# Designing a nanobody against an Acinetobacter transcriptional regulator

The target was a transcriptional regulator from Acinetobacter, or possibly one domain of it.

Target sequence: MQSLKTGEQVKQDFIACGDTIHAWSVRNGFDPSEVYRVINGYNKATKGKGFLIAVALGMKAKPAHNAKNSTIYPNFA

Starting nanobody, numbered sequentially along the chain: QVQLVESGGGLVQAGGSLRLSCAASGSISSINEMGWYRQAPGKERELVAAITSIGSTNYADSVKGRFTISRDNAKNTVYLQMNSLKPEDTAVYYCNFLKIRGGAYTGEAYDYWGKGTPVTVSS

All structures and binding effects described here were predicted by computer, and none was measured.

## The binder near the target's two ends

We began with Tyr59Asp, in the binder's CDR2, which scored about level with the starting design. Tyrosine had only grazed the target's Met1 and Gln2, and aspartate did the same, while the binder's Thr57 gained a backbone hydrogen bond to the target's Lys5. Trading a ring for a charge probably mattered little with so little contact at stake. The starting design remained the best design so far.

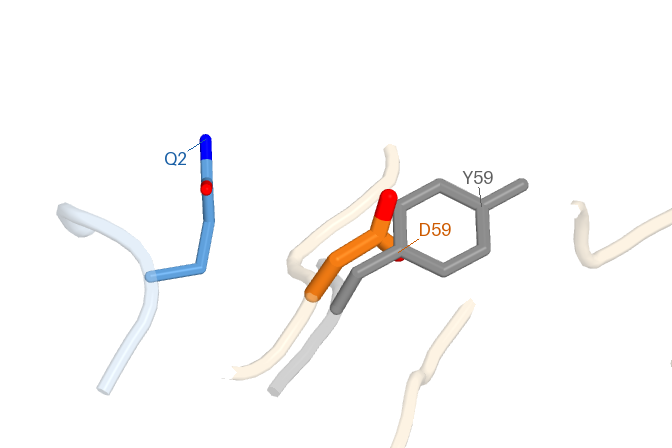
Tyr59Asp near the target's Gln2, with the old side chain in gray, the new one in orange and target residues in blue, as in every close-up. Only one of the repeated predictions is pictured each time, with dashes for its possible hydrogen bonds; the text counts only contacts that most of the models share.

Glu108Lys, in CDR3, made no appreciable difference in silico and was not kept. Glutamate had brushed the target's Leu52 and Thr71, whereas lysine lay against Tyr73. The binder's Gly103 also gained a backbone hydrogen bond with the target's Gly29. Since the charge was reversed without consequence, we inferred that this position had no important electrostatic partner.

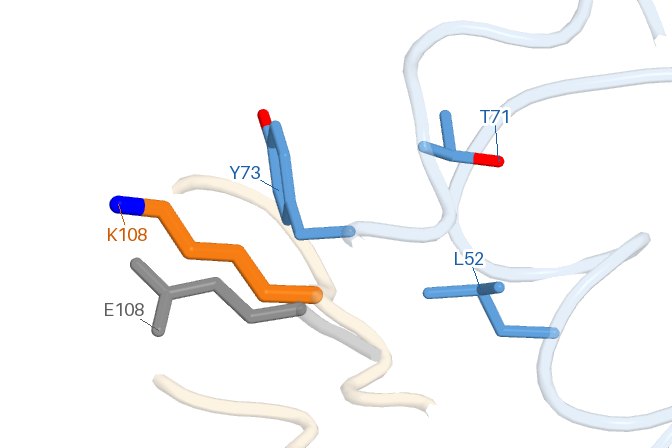
Glu108Lys with the target's Leu52, Thr71 and Tyr73.

## CDR3 along the target's helices and tail

Gly102Glu underperformed the starting design in silico. The binder's glycine had made a backbone-to-backbone hydrogen bond with the target's Asn28. With glutamate, the complex could not be modelled confidently, so no new contacts could be trusted.

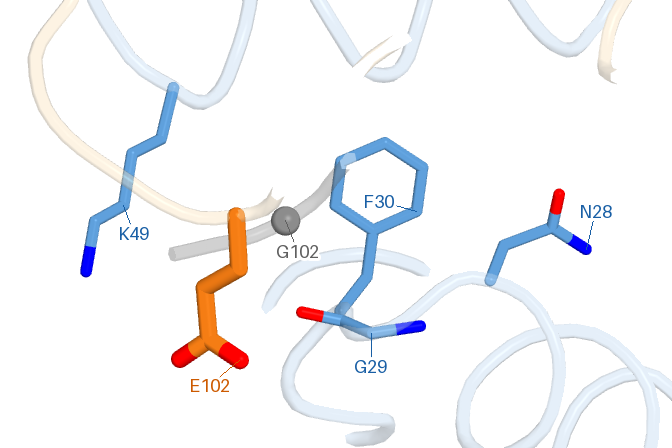
Gly102Glu with the target's Asn28, Gly29, Phe30 and Lys49.

Gly102Arg put the opposite charge in the same place and was inferior by the score. In place of the glycine's bond to the target's Asn28, we again had an uncertain binding arrangement. The sign of the charge therefore seemed an unlikely cause.

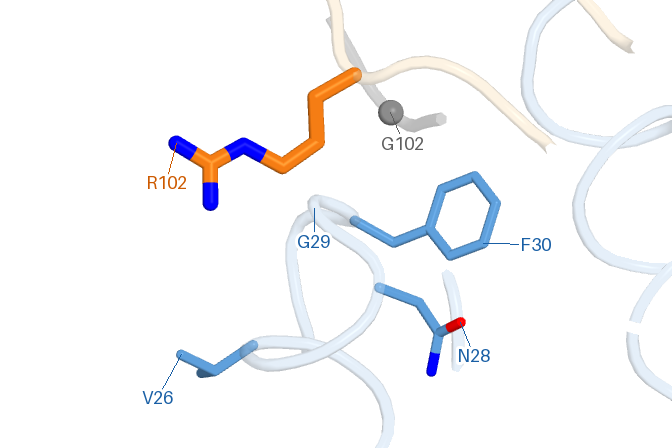
Gly102Arg with the target's Val26, Asn28, Gly29 and Phe30.

The Gly102Gln variant underperformed in silico as well. Glutamine is polar but neutral, and it too yielded no dependable model of the complex, which suggested that removing the charge was not enough.

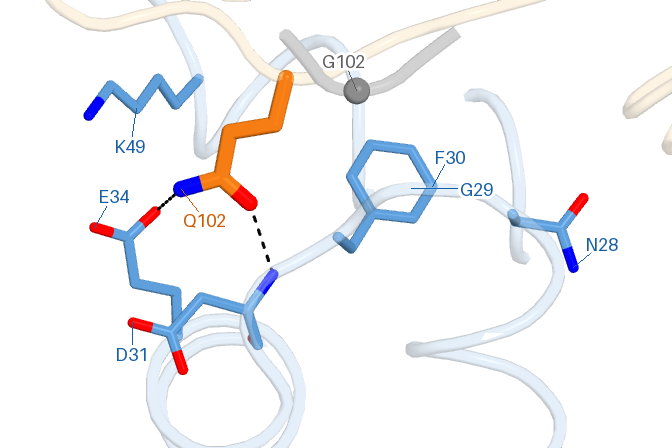
Gly102Gln with the target's Asn28, Gly29, Phe30, Asp31, Glu34 and Lys49.

With Gly102Tyr, the design was again inferior by the score, and its placement was unreliable. Acidic, basic, neutral and aromatic side chains had now fared alike, and none was kept. Glycine needs little room and can adopt backbone angles that strain other residues. Either property might have let this loop reach the target's Asn28.

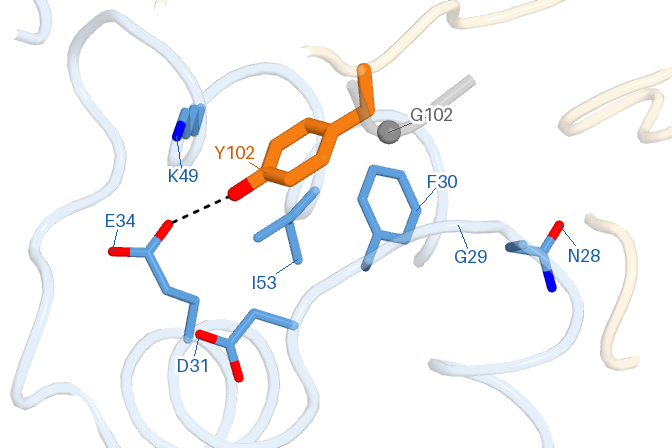
Gly102Tyr with the target's Asn28, Gly29, Phe30, Lys49 and neighboring residues.

Ile100Gln underperformed the starting design in silico and was dropped. The binder's isoleucine had nestled against the target's Phe30, Leu52 and Ala56, all nonpolar, while the glutamine variant could not be positioned with confidence. Burying an amide costs its hydrogen bonds to water, and these side chains could offer none in return, which was a plausible reason for the loss.

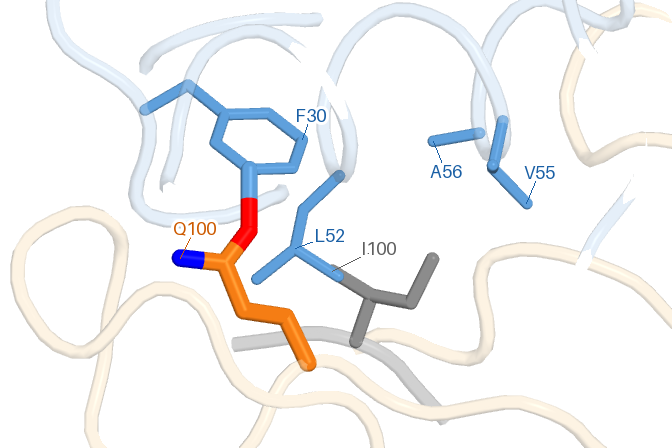
Ile100Gln with the target's Phe30, Leu52, Val55 and Ala56.

Tyr110Ala left the score essentially unchanged. The binder's tyrosine had made only glancing contact with the target's Ile72 and Pro74, and alanine rested against Phe76 instead. The large ring apparently contributed little, but removing it brought no advantage, so tyrosine stayed.

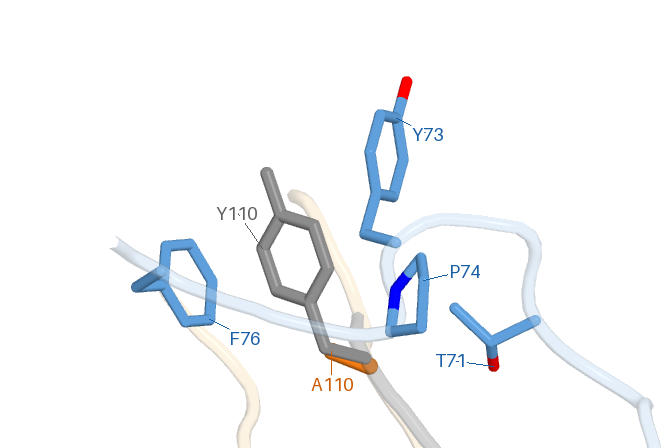
Tyr110Ala with the target's Thr71, Tyr73, Pro74 and Phe76.

Gly107Ala outperformed the starting design in silico. Glycine had scarcely reached the target's Lys49 and Leu52, whereas alanine packed against Phe30 and Lys49. Its methyl group likely filled a small space beside the aromatic ring and the lysine's hydrocarbon stem, and it may also have stiffened the loop. Unlike position 102, this glycine position accepted the side chain it was offered. The variant became the best design so far.

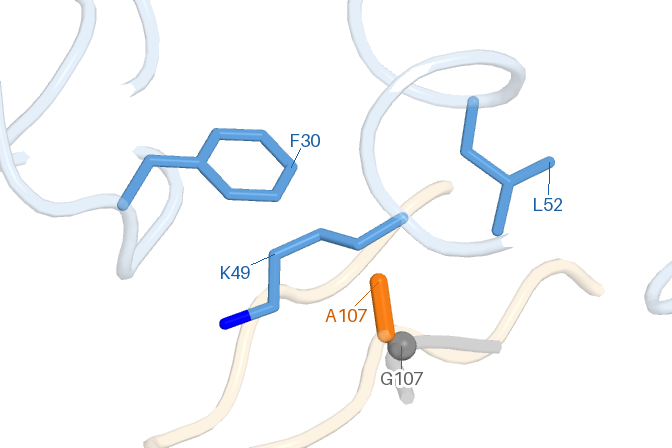
Gly107Ala with the target's Phe30, Lys49 and Leu52.

Leu98Trp, made on that background, was superior by the score and was carried forward. Leucine had leaned on the target's Lys62 alone. Tryptophan kept that contact and extended across Leu52, Val55 and Ala56, on the exposed face of a target helix. Its broad ring seemed to cover nonpolar surface beyond leucine's reach, evidently outweighing a lost contact between the binder's Tyr37 and the target's Ala64.

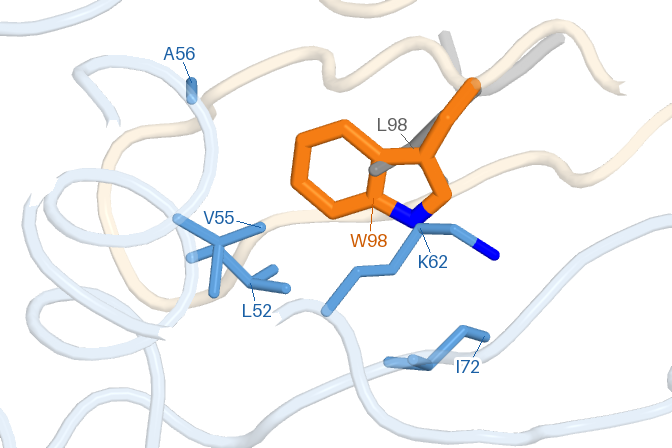
Leu98Trp with the target's Leu52, Val55, Ala56, Lys62 and Ile72.

## CDR2 beside the target's Trp24

Ser53Asp outperformed the best design so far in silico, and it joined Ala107 and Trp98 in the binder. Both serine and aspartate formed a hydrogen bond with the target's Trp24, so the contacts alone did not explain the gain. One possibility was that a charged carboxylate accepted the bond from the indole NH more strongly than a hydroxyl did.

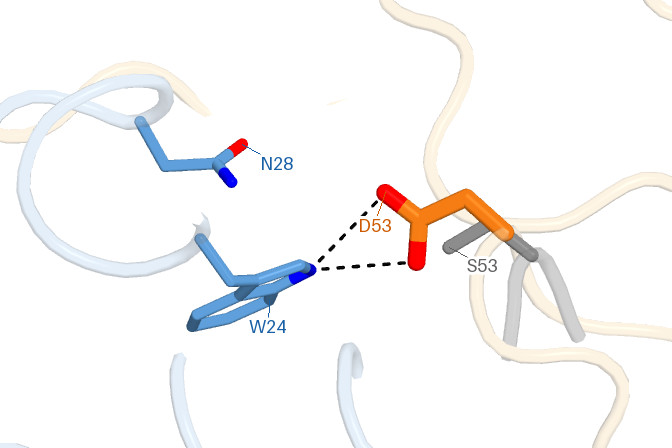
Ser53Asp with the target's Trp24 and Asn28.

Next door, Ile54Trp was far inferior by the score. Isoleucine had fitted against Asp13, Phe14 and Cys17 on a target helix. Tryptophan gave up Asp13, kept the other two and spread to Asp19, Trp24 and Leu57.

Elsewhere, the binder's Asp53 gained a salt bridge to the target's Arg27, and its Ser56 and Ala109 gained contacts with the target's Asp13 and Tyr73, respectively. Meanwhile, the binder's Asn58 lost the target's Gln2, and its Trp98 lost the target's Ala56. Such scattered changes suggested that the bulky ring had shifted the binder's seating. Touching more of the target did not ensure a better fit, and isoleucine was retained.

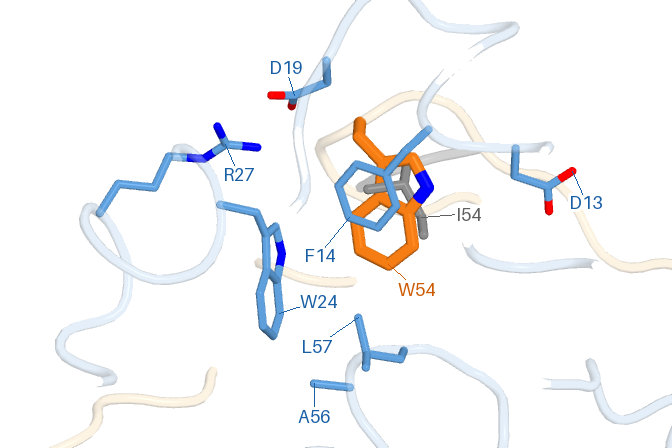
Ile54Trp with the target's Asp13, Phe14, Asp19, Trp24, Leu57 and neighboring residues.

## The three CDRs across the target's surface

Glu108Phe was comparable by the score to the best design so far and was not adopted. The binder's glutamate had just skimmed the target's Leu52, while phenylalanine packed against Ile72. Given the earlier result with lysine, this position seemed indifferent to whether its side chain was acidic, basic or aromatic.

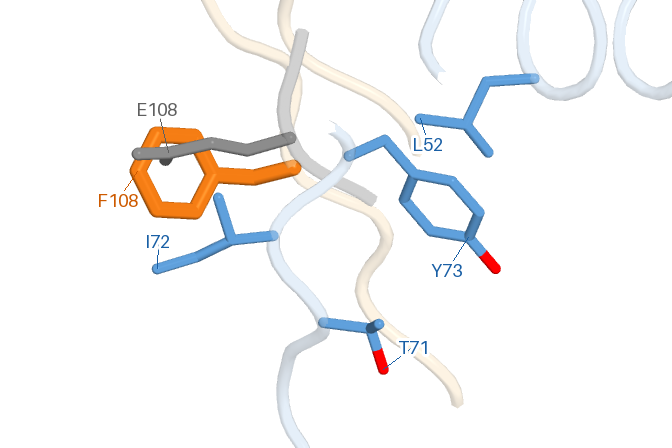
Glu108Phe with the target's Leu52, Thr71, Ile72 and Tyr73.

Glu33Arg, in CDR1, outperformed the best design so far in silico and took its place. Glutamate had lightly touched the target's Val55. Arginine lay against the target's Lys62, bringing two positive charges close together. The binder also lost the hydrogen bond from its Asn96 to that lysine, along with contacts from its Asn58 and Ala109 to the target's Gln2 and Leu52, respectively. Long side chains can pack stem to stem with their charged tips in water, but these contacts did not really account for the improvement.

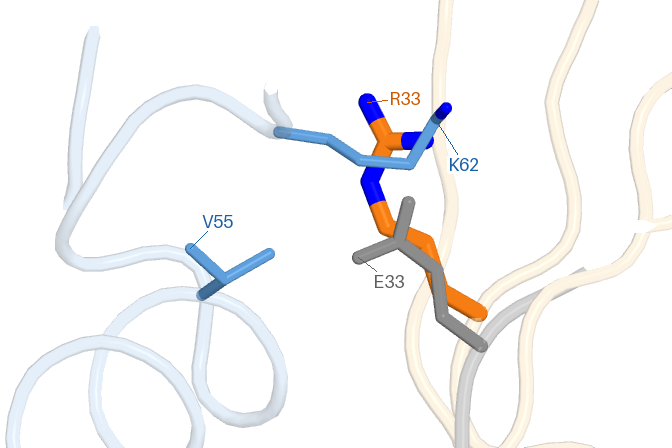
Glu33Arg with the target's Val55 and Lys62.

Ala104Ile, in CDR3, performed about the same in silico, so alanine stayed. Alanine had been in faint contact with the target's Lys49 and Asn75, and isoleucine merely brushed Lys49. The binder's Tyr37 and Thr106 picked up contacts with the target's Ala64 and Pro74, respectively. The larger side chain itself seemed to find no surface to bury.

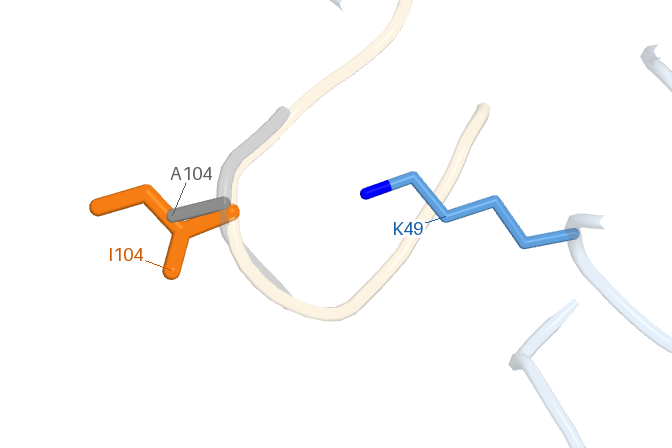
Ala104Ile with the target's Lys49.

Ser56His, in CDR2, proved inferior by the score and was discarded. Serine had packed against the target's Lys5 and hydrogen-bonded to its Asp13, and histidine preserved only the packing. The binder's Asp61 also lost its backbone hydrogen bond and packing with the target's Met1, although Asn58 and Ala109 in the binder recovered their earlier contacts. A small hydroxyl probably met the target's carboxylate at a distance and angle that the larger ring could not match.

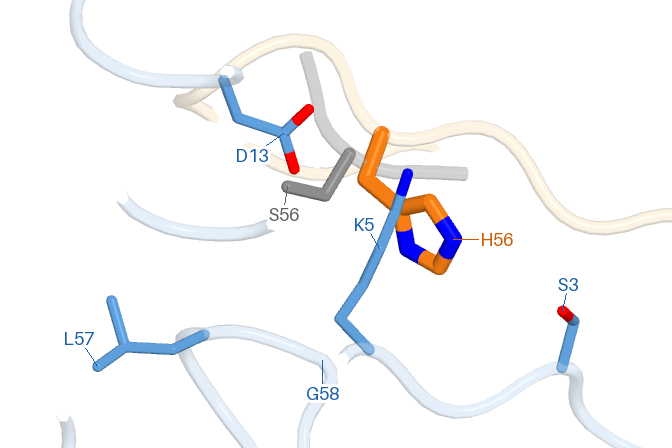
Ser56His with the target's Ser3, Lys5, Asp13, Leu57 and Gly58.

Arg33Tyr underperformed the best design so far in silico. Tyrosine still packed against the target's Lys62, now without the pairing of like charges. The binder's Asn96 and Ala109 regained their contacts, and its Asn32 reached the target's Ala56. However, the binder's Asp61 lost its backbone bond with the target's Met1, and its Glu108 came away from the target's Ile72. These mixed changes gave no clear explanation. Arginine had been preferred to both glutamate and tyrosine, and it stayed.

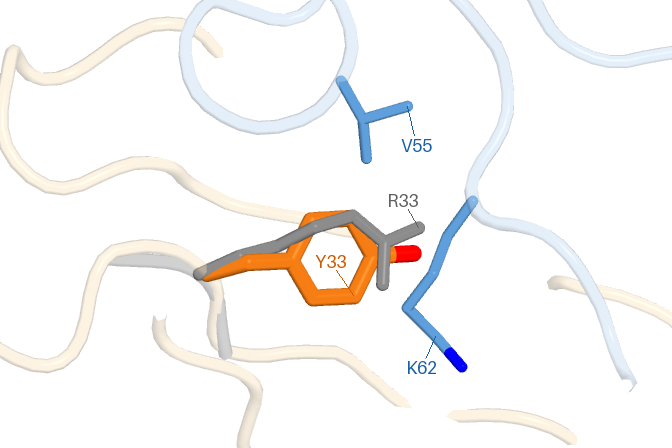
Arg33Tyr with the target's Val55 and Lys62.

Thr106Gly, in CDR3, roughly tied with the best design so far in silico and was not kept. Threonine had rested on the target's Ile72, whereas glycine only grazed Lys49, Tyr73, Pro74 and Asn75. The binder's Ala104 gained a backbone hydrogen bond to the target's Asn75, and its Ala109 returned to the target's Leu52, perhaps offsetting the lost packing.

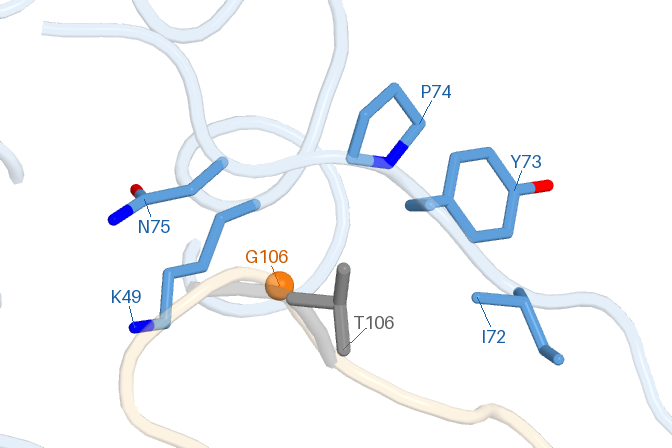
Thr106Gly with the target's Lys49, Ile72, Tyr73, Pro74 and Asn75.

## The whole interface

The overall best design carried Glu33Arg, Ser53Asp, Leu98Trp and Gly107Ala. It was far superior to the starting design by the score, and its interface was predicted with confidence.

Final sequence: QVQLVESGGGLVQAGGSLRLSCAASGSISSINRMGWYRQAPGKERELVAAITDIGSTNYADSVKGRFTISRDNAKNTVYLQMNSLKPEDTAVYYCNFWKIRGGAYTAEAYDYWGKGTPVTVSS

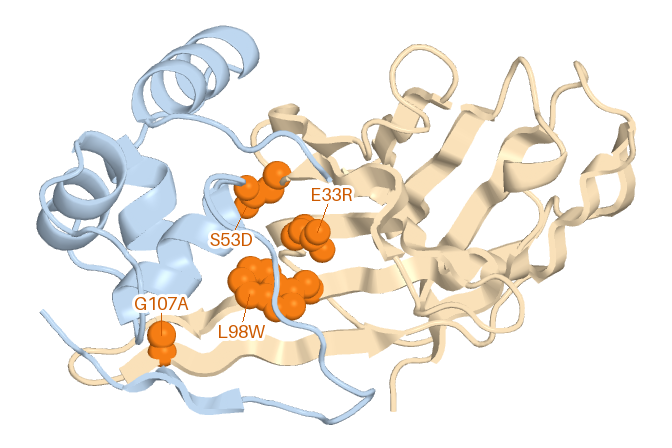
The final complex, with the target in pale blue, the binder in pale orange and the side chains that differ from the start as orange spheres.

For this target, the predictions favored a nonpolar center built from CDR3. The binder's broad Trp98, branched Ile100 and small Ala107 together covered the target's Phe30, Leu52, Val55 and Ala56. Backbone hydrogen bonds held the loop around them, linking the binder's Gly102 and Gly103 to the target's Asn28 and Lys49, and its Tyr105, Ala107 and Ala109 to the target's Asn75, Tyr73 and Thr71, respectively.

In CDR2, the predictions favored a carboxylate at 53 for the target's Trp24, a compact hydrophobic residue at 54 for its Phe14 and Cys17, and a small hydroxyl at 56 for its Asp13. Beside the target's Lys62, which formed a salt bridge with the binder's Asp111, they favored arginine at 33 for reasons that remained unclear.

The replacements tried at binder positions 59, 104, 106, 108 and 110 mattered little. The predictions argued against large side chains in place of Gly102, a polar amide at 100, and rings such as tryptophan at 54, histidine at 56 or tyrosine at 33. Added bulk appeared most useful where uncovered nonpolar target surface lay within reach.